A minibinder for a DUF4314 domain-containing protein

The target was a DUF4314 domain-containing protein from Bacillota.

Target sequence: MNIIHPEILKSLKNYYTPGTRVVLVMMNDPYTKLQPGAKGTVTGVDDMGTIHVSWDSGSSLGVAYGEDSCKKIEE

Starting binder sequence: SNIKEDKKKLAEFKAAEKAGDPEGAMKVLMEFLKNNPDERPRFKIIIDLAEHYKNDPKEMKEFVSFIADMMQKAIERKKAAEAAAKKHHHQ

A model of the two together, with the target as the first chain:
């Protein structure tokens, strides 16, 4: 289990704060039904750099920093 | 070859980092990703962070250093994929 760079982790937590709206850009999980364009709300960022999201579809699949991607939605 | 050009872009990226030119480094990254479109999504989060913190020299130093590592890993993934494709092509 690799330890994320502390400065990157701090930046993730400060950028993807709880309540942040995001849209899925890419998910490298072949078993998910989430598609690019799915929208959700960030619930938190864990110490592994995973961005936890409550997707509008009901899924809670996390966005793994460095493997998956999402974009903050401007509101 | 394509890999040689990728390594050249990584060297240019690192040179811009060393020169204290993060804007120049990010331009080189964009050129690298033009030649590696399958890697572009992996860089989305770090690019957005770098843009958000572009006026913070301390944070930009860490992002640029980490991006160089990500570019190296992207080159390694391409090399592995090309080796696998060659093995599949044998008759």
């Amino acid at each position: 289990m690799n330890i994320i760079h502390p400065e990157i982790l701090k930046s993730l937590k400060n950028y993807y704060t709880p309540g942040t709206r995001v849209v899925l850009v890419m998910m490298n999980d072949p078993y998910t039904k989430l598609q690019p364009g799915a929208k959700g709300t960030v619930t938190g960022v864990d110490d592994m750099g995973t961005i936890h999201v409550s997707w509008d579809s009901g899924s809670s699949l996390g966005v793994a920093y460095g493997e998956d991607s999402c974009k903050k939605i401007e509101e | 070859s394509n890999i040689k050009e990728d390594k050249k872009k990584l060297a240019e990226f690192k040179a811009a980092e060393k020169a204290g030119d993060p804007e120049g480094a990010m331009k080189v990254l964009m050129e690298f990703l033009k030649n590696n479109p399958d890697e572009r999504p992996r860089f989305k989060i770090i690019i957005d962070l770098a843009e958000h913190y572009k006026n913070d020299p301390k944070e930009m130093k860490e992002f640029v250093s980490f991006i160089a590592d990500m570019m190296q890993k992207a080159i390694e993934r391409k090399k592995a994929a090309e080796a696998a494709a060659k093995k599949h092509h044998h008759q």

All structures and binding outcomes here were predicted by computer, and none was measured.

1. The starting design served as the reference, the best design so far, and the first mutant changed its histidine 52 to lysine. The histidine, on the binder's third helix, lay against target Tyr15. The edit was predicted to weaken binding, and the lysine version could not be placed on the target with confidence. A flexible, charged chain may have been a poor substitute for a flat ring beside the tyrosine.

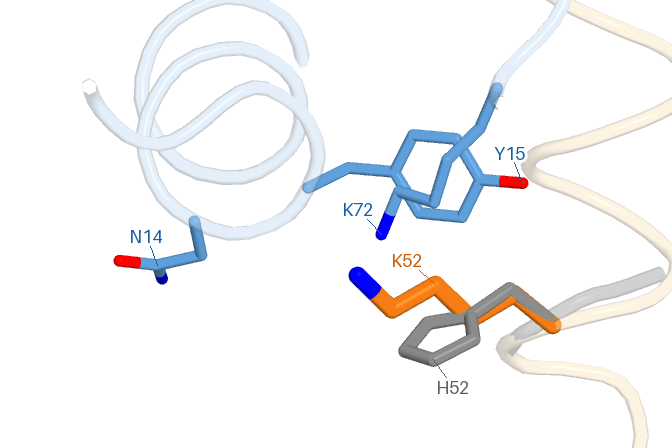
Histidine 52 (gray) to lysine (orange), overlaid on the reference pose, with target Asn14, Tyr15 and Lys72 in blue. These views use one predicted model apiece and draw its polar contacts as dashes; the text follows the consensus of the predictions, so the two can differ.

2. The next mutant changed the same neighbor of target Tyr15, taking binder histidine 52 to asparagine. It scored below the reference, again without a reliable bound structure. Asparagine can mimic some of histidine's hydrogen bonding, so the result suggested that the ring itself mattered. The histidine stayed.

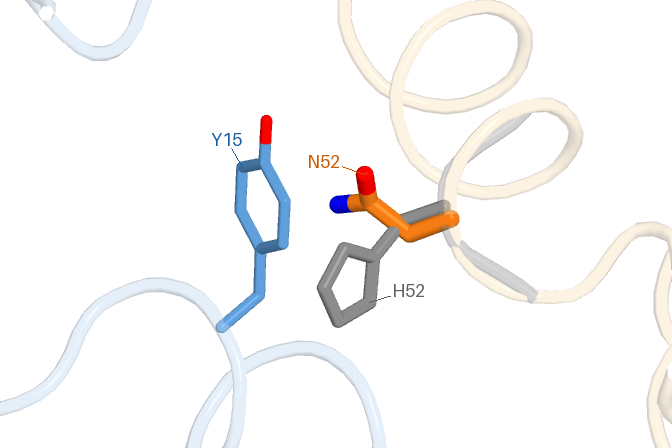
Histidine 52 to asparagine, overlaid on the reference pose beside target Tyr15.

3. Also on helix 3, the edit was isoleucine 46 to phenylalanine, at a position that only grazed target Ile8. It was predicted to be harmless but no real help, and was not kept. The ring reached both Ile8 and Tyr65 of the target, so added contact alone was apparently not enough to improve the design.

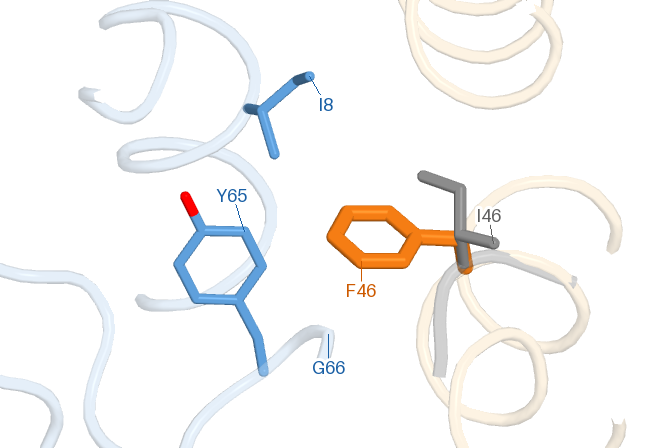
Isoleucine 46 to phenylalanine, with target Ile8, Tyr65 and Gly66.

4. This mutant changed aspartate 48 to glutamate on helix 3, where the aspartate lightly brushed target Tyr15, Cys70 and Lys71. The edit was computed to be unfavorable. No trustworthy placement emerged to explain why, though with the charge unchanged, the longer side chain was the likely difficulty.

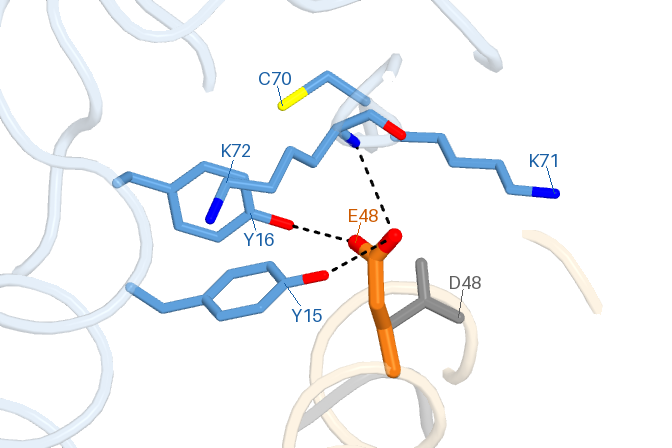
Aspartate 48 to glutamate, with target Tyr15, Tyr16, Cys70, Lys71 and Lys72.

5. On the binder's fourth helix, the edit was phenylalanine 66 to serine. The ring had rested against target Ile8 and Tyr65. The edit was predicted to strengthen binding, and this mutant became the reference. Serine kept the contact with Ile8 and gave up the one with Tyr65. Perhaps the bulky ring had crowded this patch, although the contacts alone did not explain the gain.

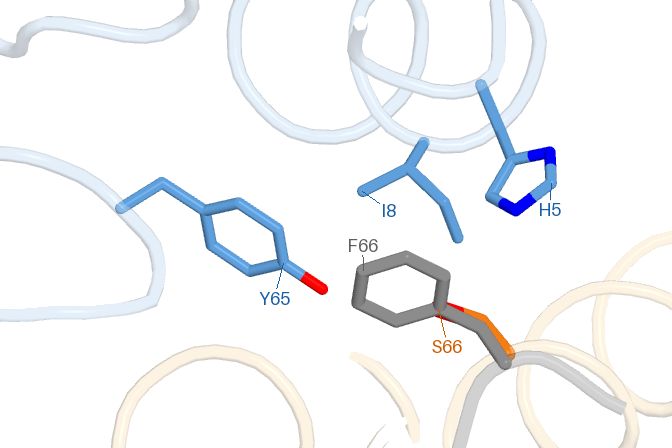
Phenylalanine 66 to serine, with target His5, Ile8 and Tyr65.

6. Three edits came together: aspartate 48 to isoleucine, histidine 52 to isoleucine and glutamate 59 to alanine. The aspartate had made only glancing contacts, and the histidine had leaned on target Tyr15. The glutamate, on helix 4, had hydrogen-bonded to target Ser11 while sitting near the like charge of target Glu7. The mutant scored far below the reference. Both isoleucines met Tyr15 and the alanine hardly reached Glu7, while binder Lys44 and Ser66 lost their respective contacts with target Lys71 and Ile8. Removing the histidine ring was a plausible cause, given the earlier mutants, but the edits could not be separated.

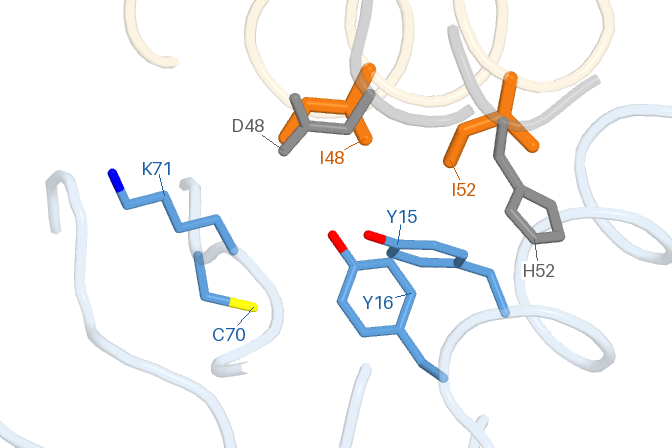
Aspartate 48 and histidine 52 each to isoleucine, with target Tyr15, Tyr16, Cys70 and Lys71.

7. The next mutant combined lysine 44 to threonine, isoleucine 46 to glutamine and glutamate 62 to alanine. In the reference, the lysine touched target Ser69 and Lys71, the isoleucine touched target Tyr65, and the glutamate, on helix 4, touched target Glu7. The combination was computed to be favorable, and all three edits were carried forward. Threonine stayed against Lys71, glutamine stayed against Tyr65, and alanine settled on target His5 and Ile8. Binder Asp48 gained a salt bridge to Lys71, while binder Arg42 traded its salt bridge with target Glu67 for contact with target Met26 and a hydrogen bond to target Asn28. Removing two pairings of like charges may have contributed, but this mutant singled out no one edit.

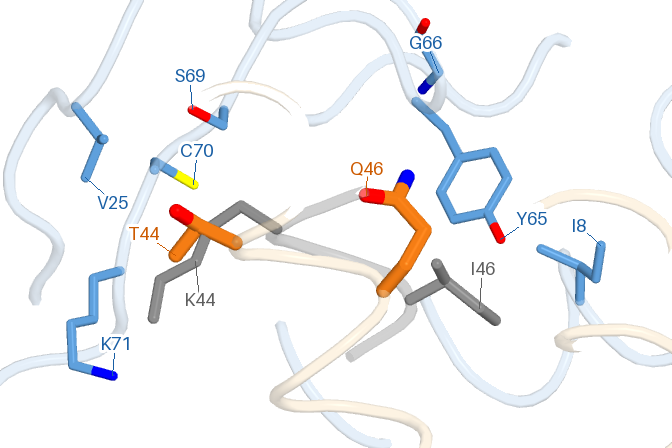
Lysine 44 to threonine and isoleucine 46 to glutamine, with target residues including Tyr65, Ser69 and Lys71.

8. Another set joined isoleucine 45 to phenylalanine, tyrosine 53 to phenylalanine and glutamate 59 to arginine. On helix 3, the isoleucine had nestled among target Tyr16, Tyr65 and Ser69, and the tyrosine had hydrogen-bonded to the backbone of target Ser11. The glutamate, still near target Glu7, had bonded to Ser11 and formed a salt bridge with target Lys10. Together the edits were expected to hurt, and the reference stood. Binder Phe45 additionally reached target Ile51, Val63 and Cys70, binder Phe53 lacked the backbone hydrogen bond, and the arginine paired with Glu7. An oversized ring at 45 or the missing hydroxyl at 53 could have outweighed that new salt bridge.

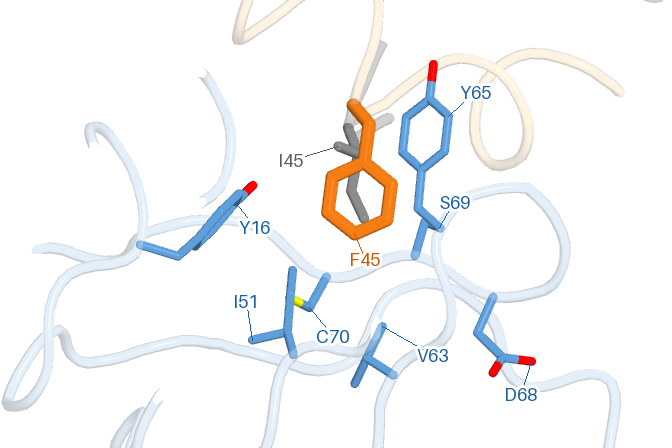
Isoleucine 45 to phenylalanine, with target residues including Tyr16, Ile51, Val63, Tyr65 and Ser69.

9. The edit of glutamate 59 to arginine was then made alone, replacing the acid that lay beside target Glu7 and bonded to target Lys10 and Ser11. This mutant scored above the reference and took its place. Arginine kept a hydrogen bond to Ser11, and binder Leu49 regained contact with that serine. The arginine formed no salt bridge this time, so relief of repulsion near Glu7 was the likelier benefit. The result also pointed to one or both phenylalanines as the trouble in the previous mutant.

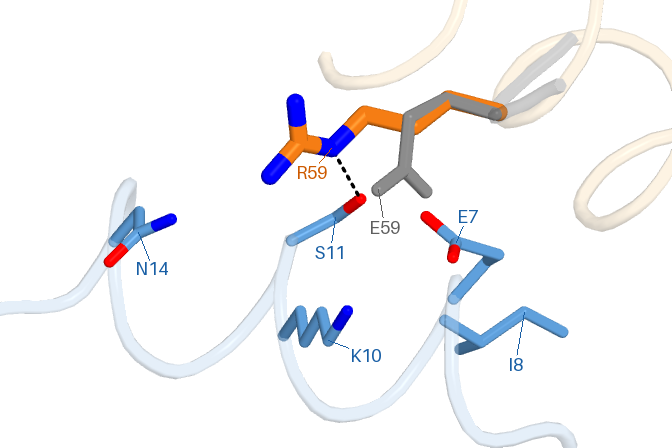
Glutamate 59 to arginine, with target Glu7, Ile8, Lys10, Ser11 and Asn14.

10. Back on helix 3, the edit was glutamine 46 to phenylalanine, at a side chain lying against target Tyr65. It was predicted to be harmful. The ring touched target Ile8 and Tyr65, but binder Ser66 lost the hydrogen bond and packing that it had by now established with Tyr65. Phenylalanine had been tolerated here in mutant 3, before that serine was present, so its cost probably came from disturbing the neighbor.

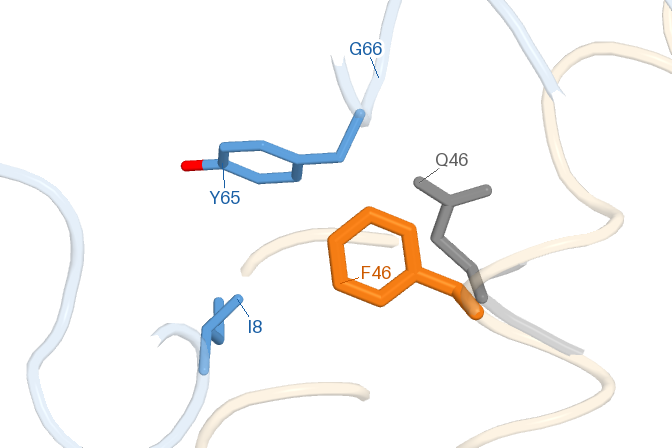
Glutamine 46 to phenylalanine, with target Ile8, Tyr65 and Gly66.

11. This mutant carried isoleucine 45 to valine, glutamine 46 to asparagine and leucine 49 to serine, all on helix 3. The isoleucine had contacted target Tyr16, Tyr65 and Ser69, the glutamine had shared Tyr65, and the leucine had covered target Ser11, Leu12 and Tyr15. The edits were predicted to weaken binding greatly, leaving no dependable model of the complex. Shortening all three side chains probably removed too much packing, though each one's share was unknown.

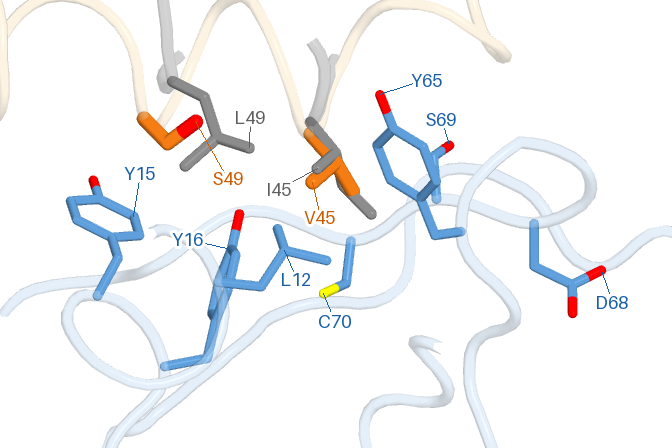
Isoleucine 45 to valine and leucine 49 to serine, with target residues including Leu12, Tyr15, Tyr16 and Tyr65.

12. On helix 4, changing alanine 62 to glutamate restored the starting residue where the alanine had touched target His5 and Ile8. The edit was computed to be unfavorable, so alanine remained. Glutamate gained a hydrogen bond to His5, but it left Ile8 and lay against target Glu7. This isolated one edit from mutant 7 and suggested that a small nonpolar group suited the spot better than a second acid.

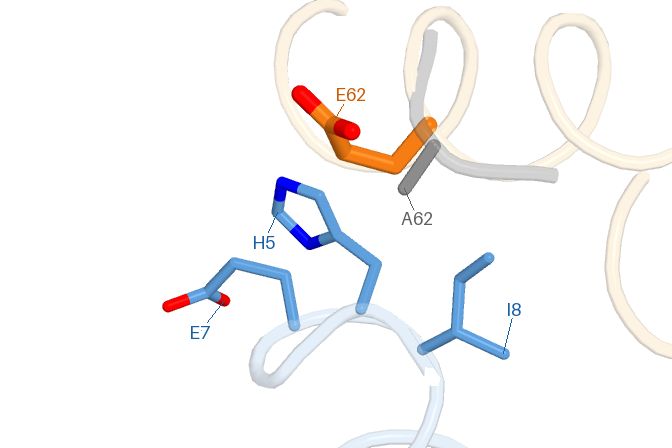
Alanine 62 to glutamate, with target His5, Glu7 and Ile8.

13. Next came proline 41 to alanine, leucine 49 to isoleucine and arginine 59 to leucine. The proline, on helix 3, had made a backbone hydrogen bond to target Ser69, the leucine had spanned target Ser11, Leu12 and Tyr15, and the arginine had bonded to Ser11. The mutant scored below the reference. Alanine preserved the backbone bond, but binder Ile49 retained only Tyr15, and binder Leu59 touched target Glu7 and Ser11 without a hydrogen bond. A looser fit along this target helix was a reasonable explanation, with no single edit clearly responsible.

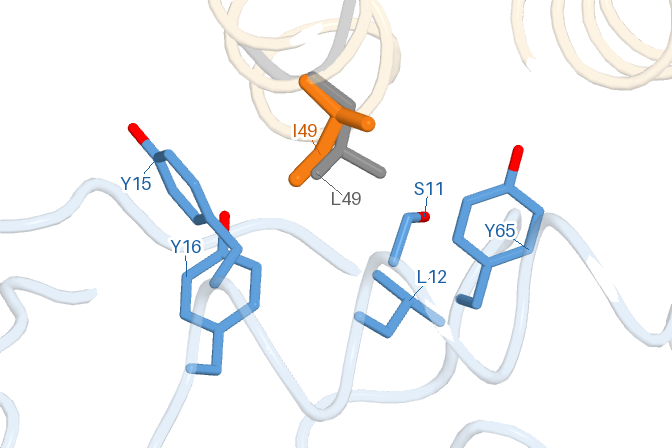
Leucine 49 to isoleucine, with target Ser11, Leu12, Tyr15, Tyr16 and Tyr65.

14. The edit of phenylalanine 63 to leucine replaced a helix 4 ring that sat on target Ile8 and Ser11. The mutant scored about level with the reference, which was retained. Leucine only skimmed target Ile8 and Tyr65, while binder Tyr53 gained a hydrogen bond to the backbone of Ser11. Either the ring contributed little or small adjustments nearby made up for it.

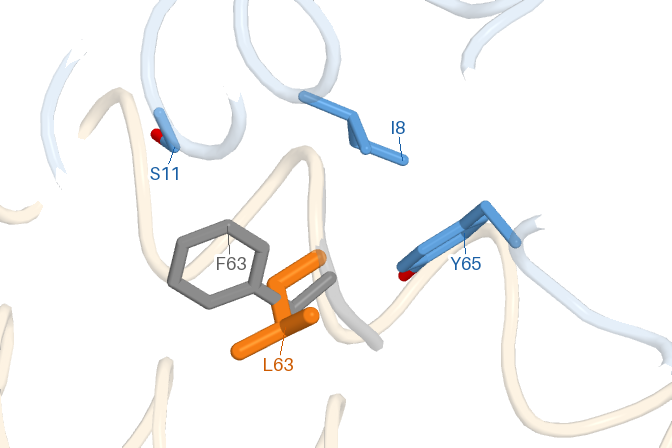
Phenylalanine 63 to leucine, with target Ile8, Ser11 and Tyr65.

15. This mutant combined isoleucine 45 to serine, aspartate 48 to tryptophan and tyrosine 53 to histidine. The isoleucine had sat among target Tyr16, Tyr65 and Ser69, the aspartate had paired with target Lys71, and the tyrosine had touched target Ser11. The set was expected to hurt badly, and its position on the target was uncertain. Losing a hydrophobic anchor and a salt bridge at once was a likely reason, though the effects could not be told apart.

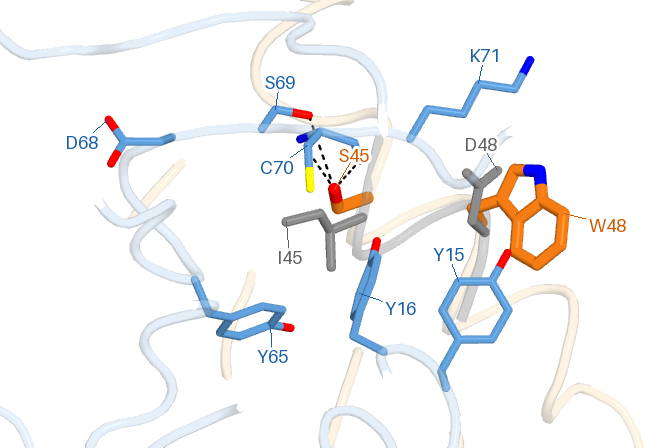
Isoleucine 45 to serine and aspartate 48 to tryptophan, with target residues including Tyr16, Tyr65, Ser69 and Lys71.

16. The binder's contact with target Tyr15 was edited again, now by changing histidine 52 to proline. This was predicted to weaken binding. Proline made no consistent contact with the target, binder Tyr53 and Arg59 lost interactions with target Ser11, and binder Lys58 stopped packing against target Glu7. Proline lacks the backbone amide hydrogen that a helix uses, so local distortion may have compounded the loss of the aromatic ring.

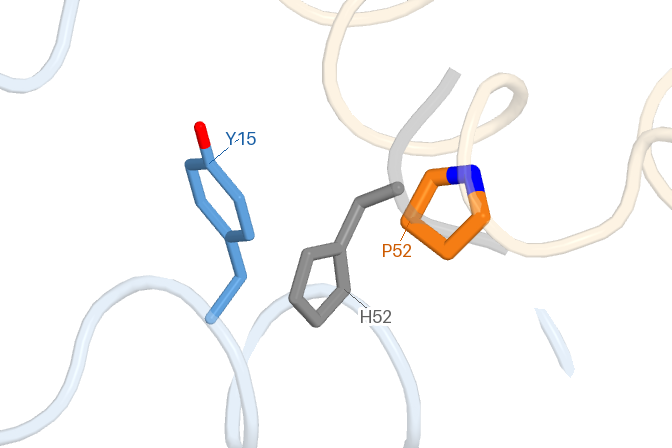
Histidine 52 to proline, with target Tyr15.

17. A single edit took leucine 49 to phenylalanine, where the leucine lay across target Ser11, Leu12 and Tyr15. It was computed to be unfavorable. The ring kept all those partners and added target Tyr16 and Tyr65, so lost contacts did not account for the result. The space may simply have fitted leucine better than a larger, rigid group.

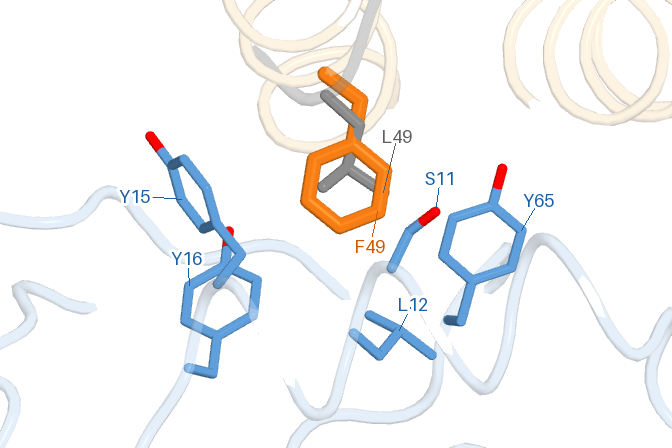
Leucine 49 to phenylalanine, with target Ser11, Leu12, Tyr15, Tyr16 and Tyr65.

18. One helical turn away, the edit was isoleucine 45 to threonine, at the side chain held by target Tyr16, Tyr65 and Ser69. It was predicted to be harmful. Threonine made a hydrogen bond to the backbone of target Cys70 but no longer reached Tyr65, and binder Leu49 shifted from target Ser11 and Leu12 toward that tyrosine. The polar bond apparently did not repay the lost hydrophobic packing.

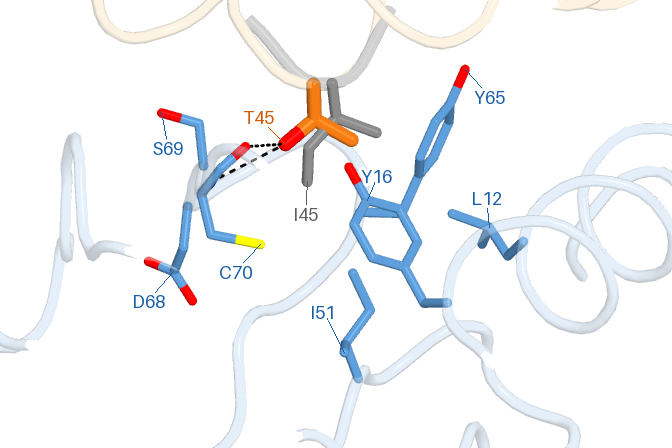
Isoleucine 45 to threonine, with target residues including Tyr16, Tyr65, Ser69 and Cys70.

19. Next door, the edit was threonine 44 to isoleucine, at a residue resting on target Lys71. It was computed to be neutral, and threonine stayed. Isoleucine made the same contact, which suggested that the hydroxyl was dispensable and that either uncharged, branched side chain would serve.

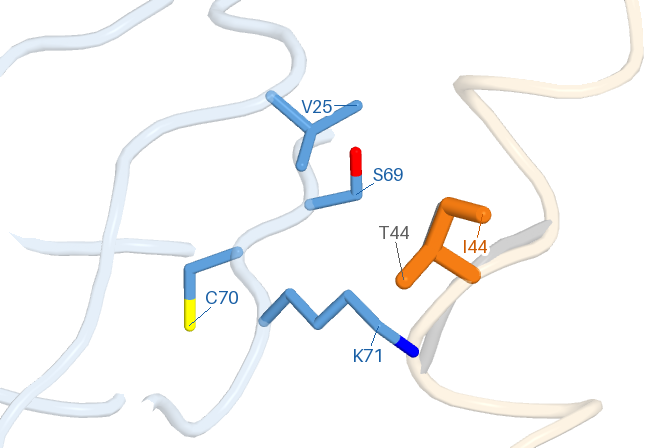
Threonine 44 to isoleucine, with target Val25, Ser69, Cys70 and Lys71.

The best design overall was mutant 9, which scored far above the start and had a confidently predicted interface. It carried lysine 44 to threonine, isoleucine 46 to glutamine, glutamate 59 to arginine, glutamate 62 to alanine and phenylalanine 66 to serine.

Final binder sequence: SNIKEDKKKLAEFKAAEKAGDPEGAMKVLMEFLKNNPDERPRFTIQIDLAEHYKNDPKRMKAFVSSIADMMQKAIERKKAAEAAAKKHHHQ

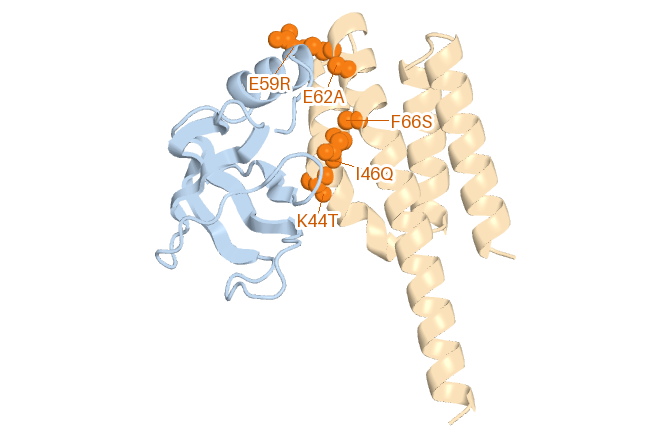
The final complex, with the target in pale blue, the binder in pale orange and the side chains that differ from the start as orange spheres.

The predictions favored a binder whose third helix laid medium-sized hydrophobic side chains against the target's tyrosines: isoleucine at 45 against Tyr16 and Tyr65, and leucine at 49 against Tyr15 and nearby Leu12. Around these, they favored histidine at 52 on target Tyr15 and a short acid, aspartate, at 48 beside target Lys71. Threonine and isoleucine served equally at 44, while the tyrosine at 53, by target Ser11, was never tested alone.

On the fourth helix, the predictions favored keeping acids away from target Glu7, with arginine at 59 and alanine at 62, and they accepted phenylalanine or leucine at 63. Near target Tyr65, they preferred serine at 66, accompanied by glutamine at 46. The things to avoid were replacing the histidine at 52, trimming the hydrophobic center or making it polar, and putting phenylalanine at 46, 49 or 66, where touching more of the target did not improve predicted binding.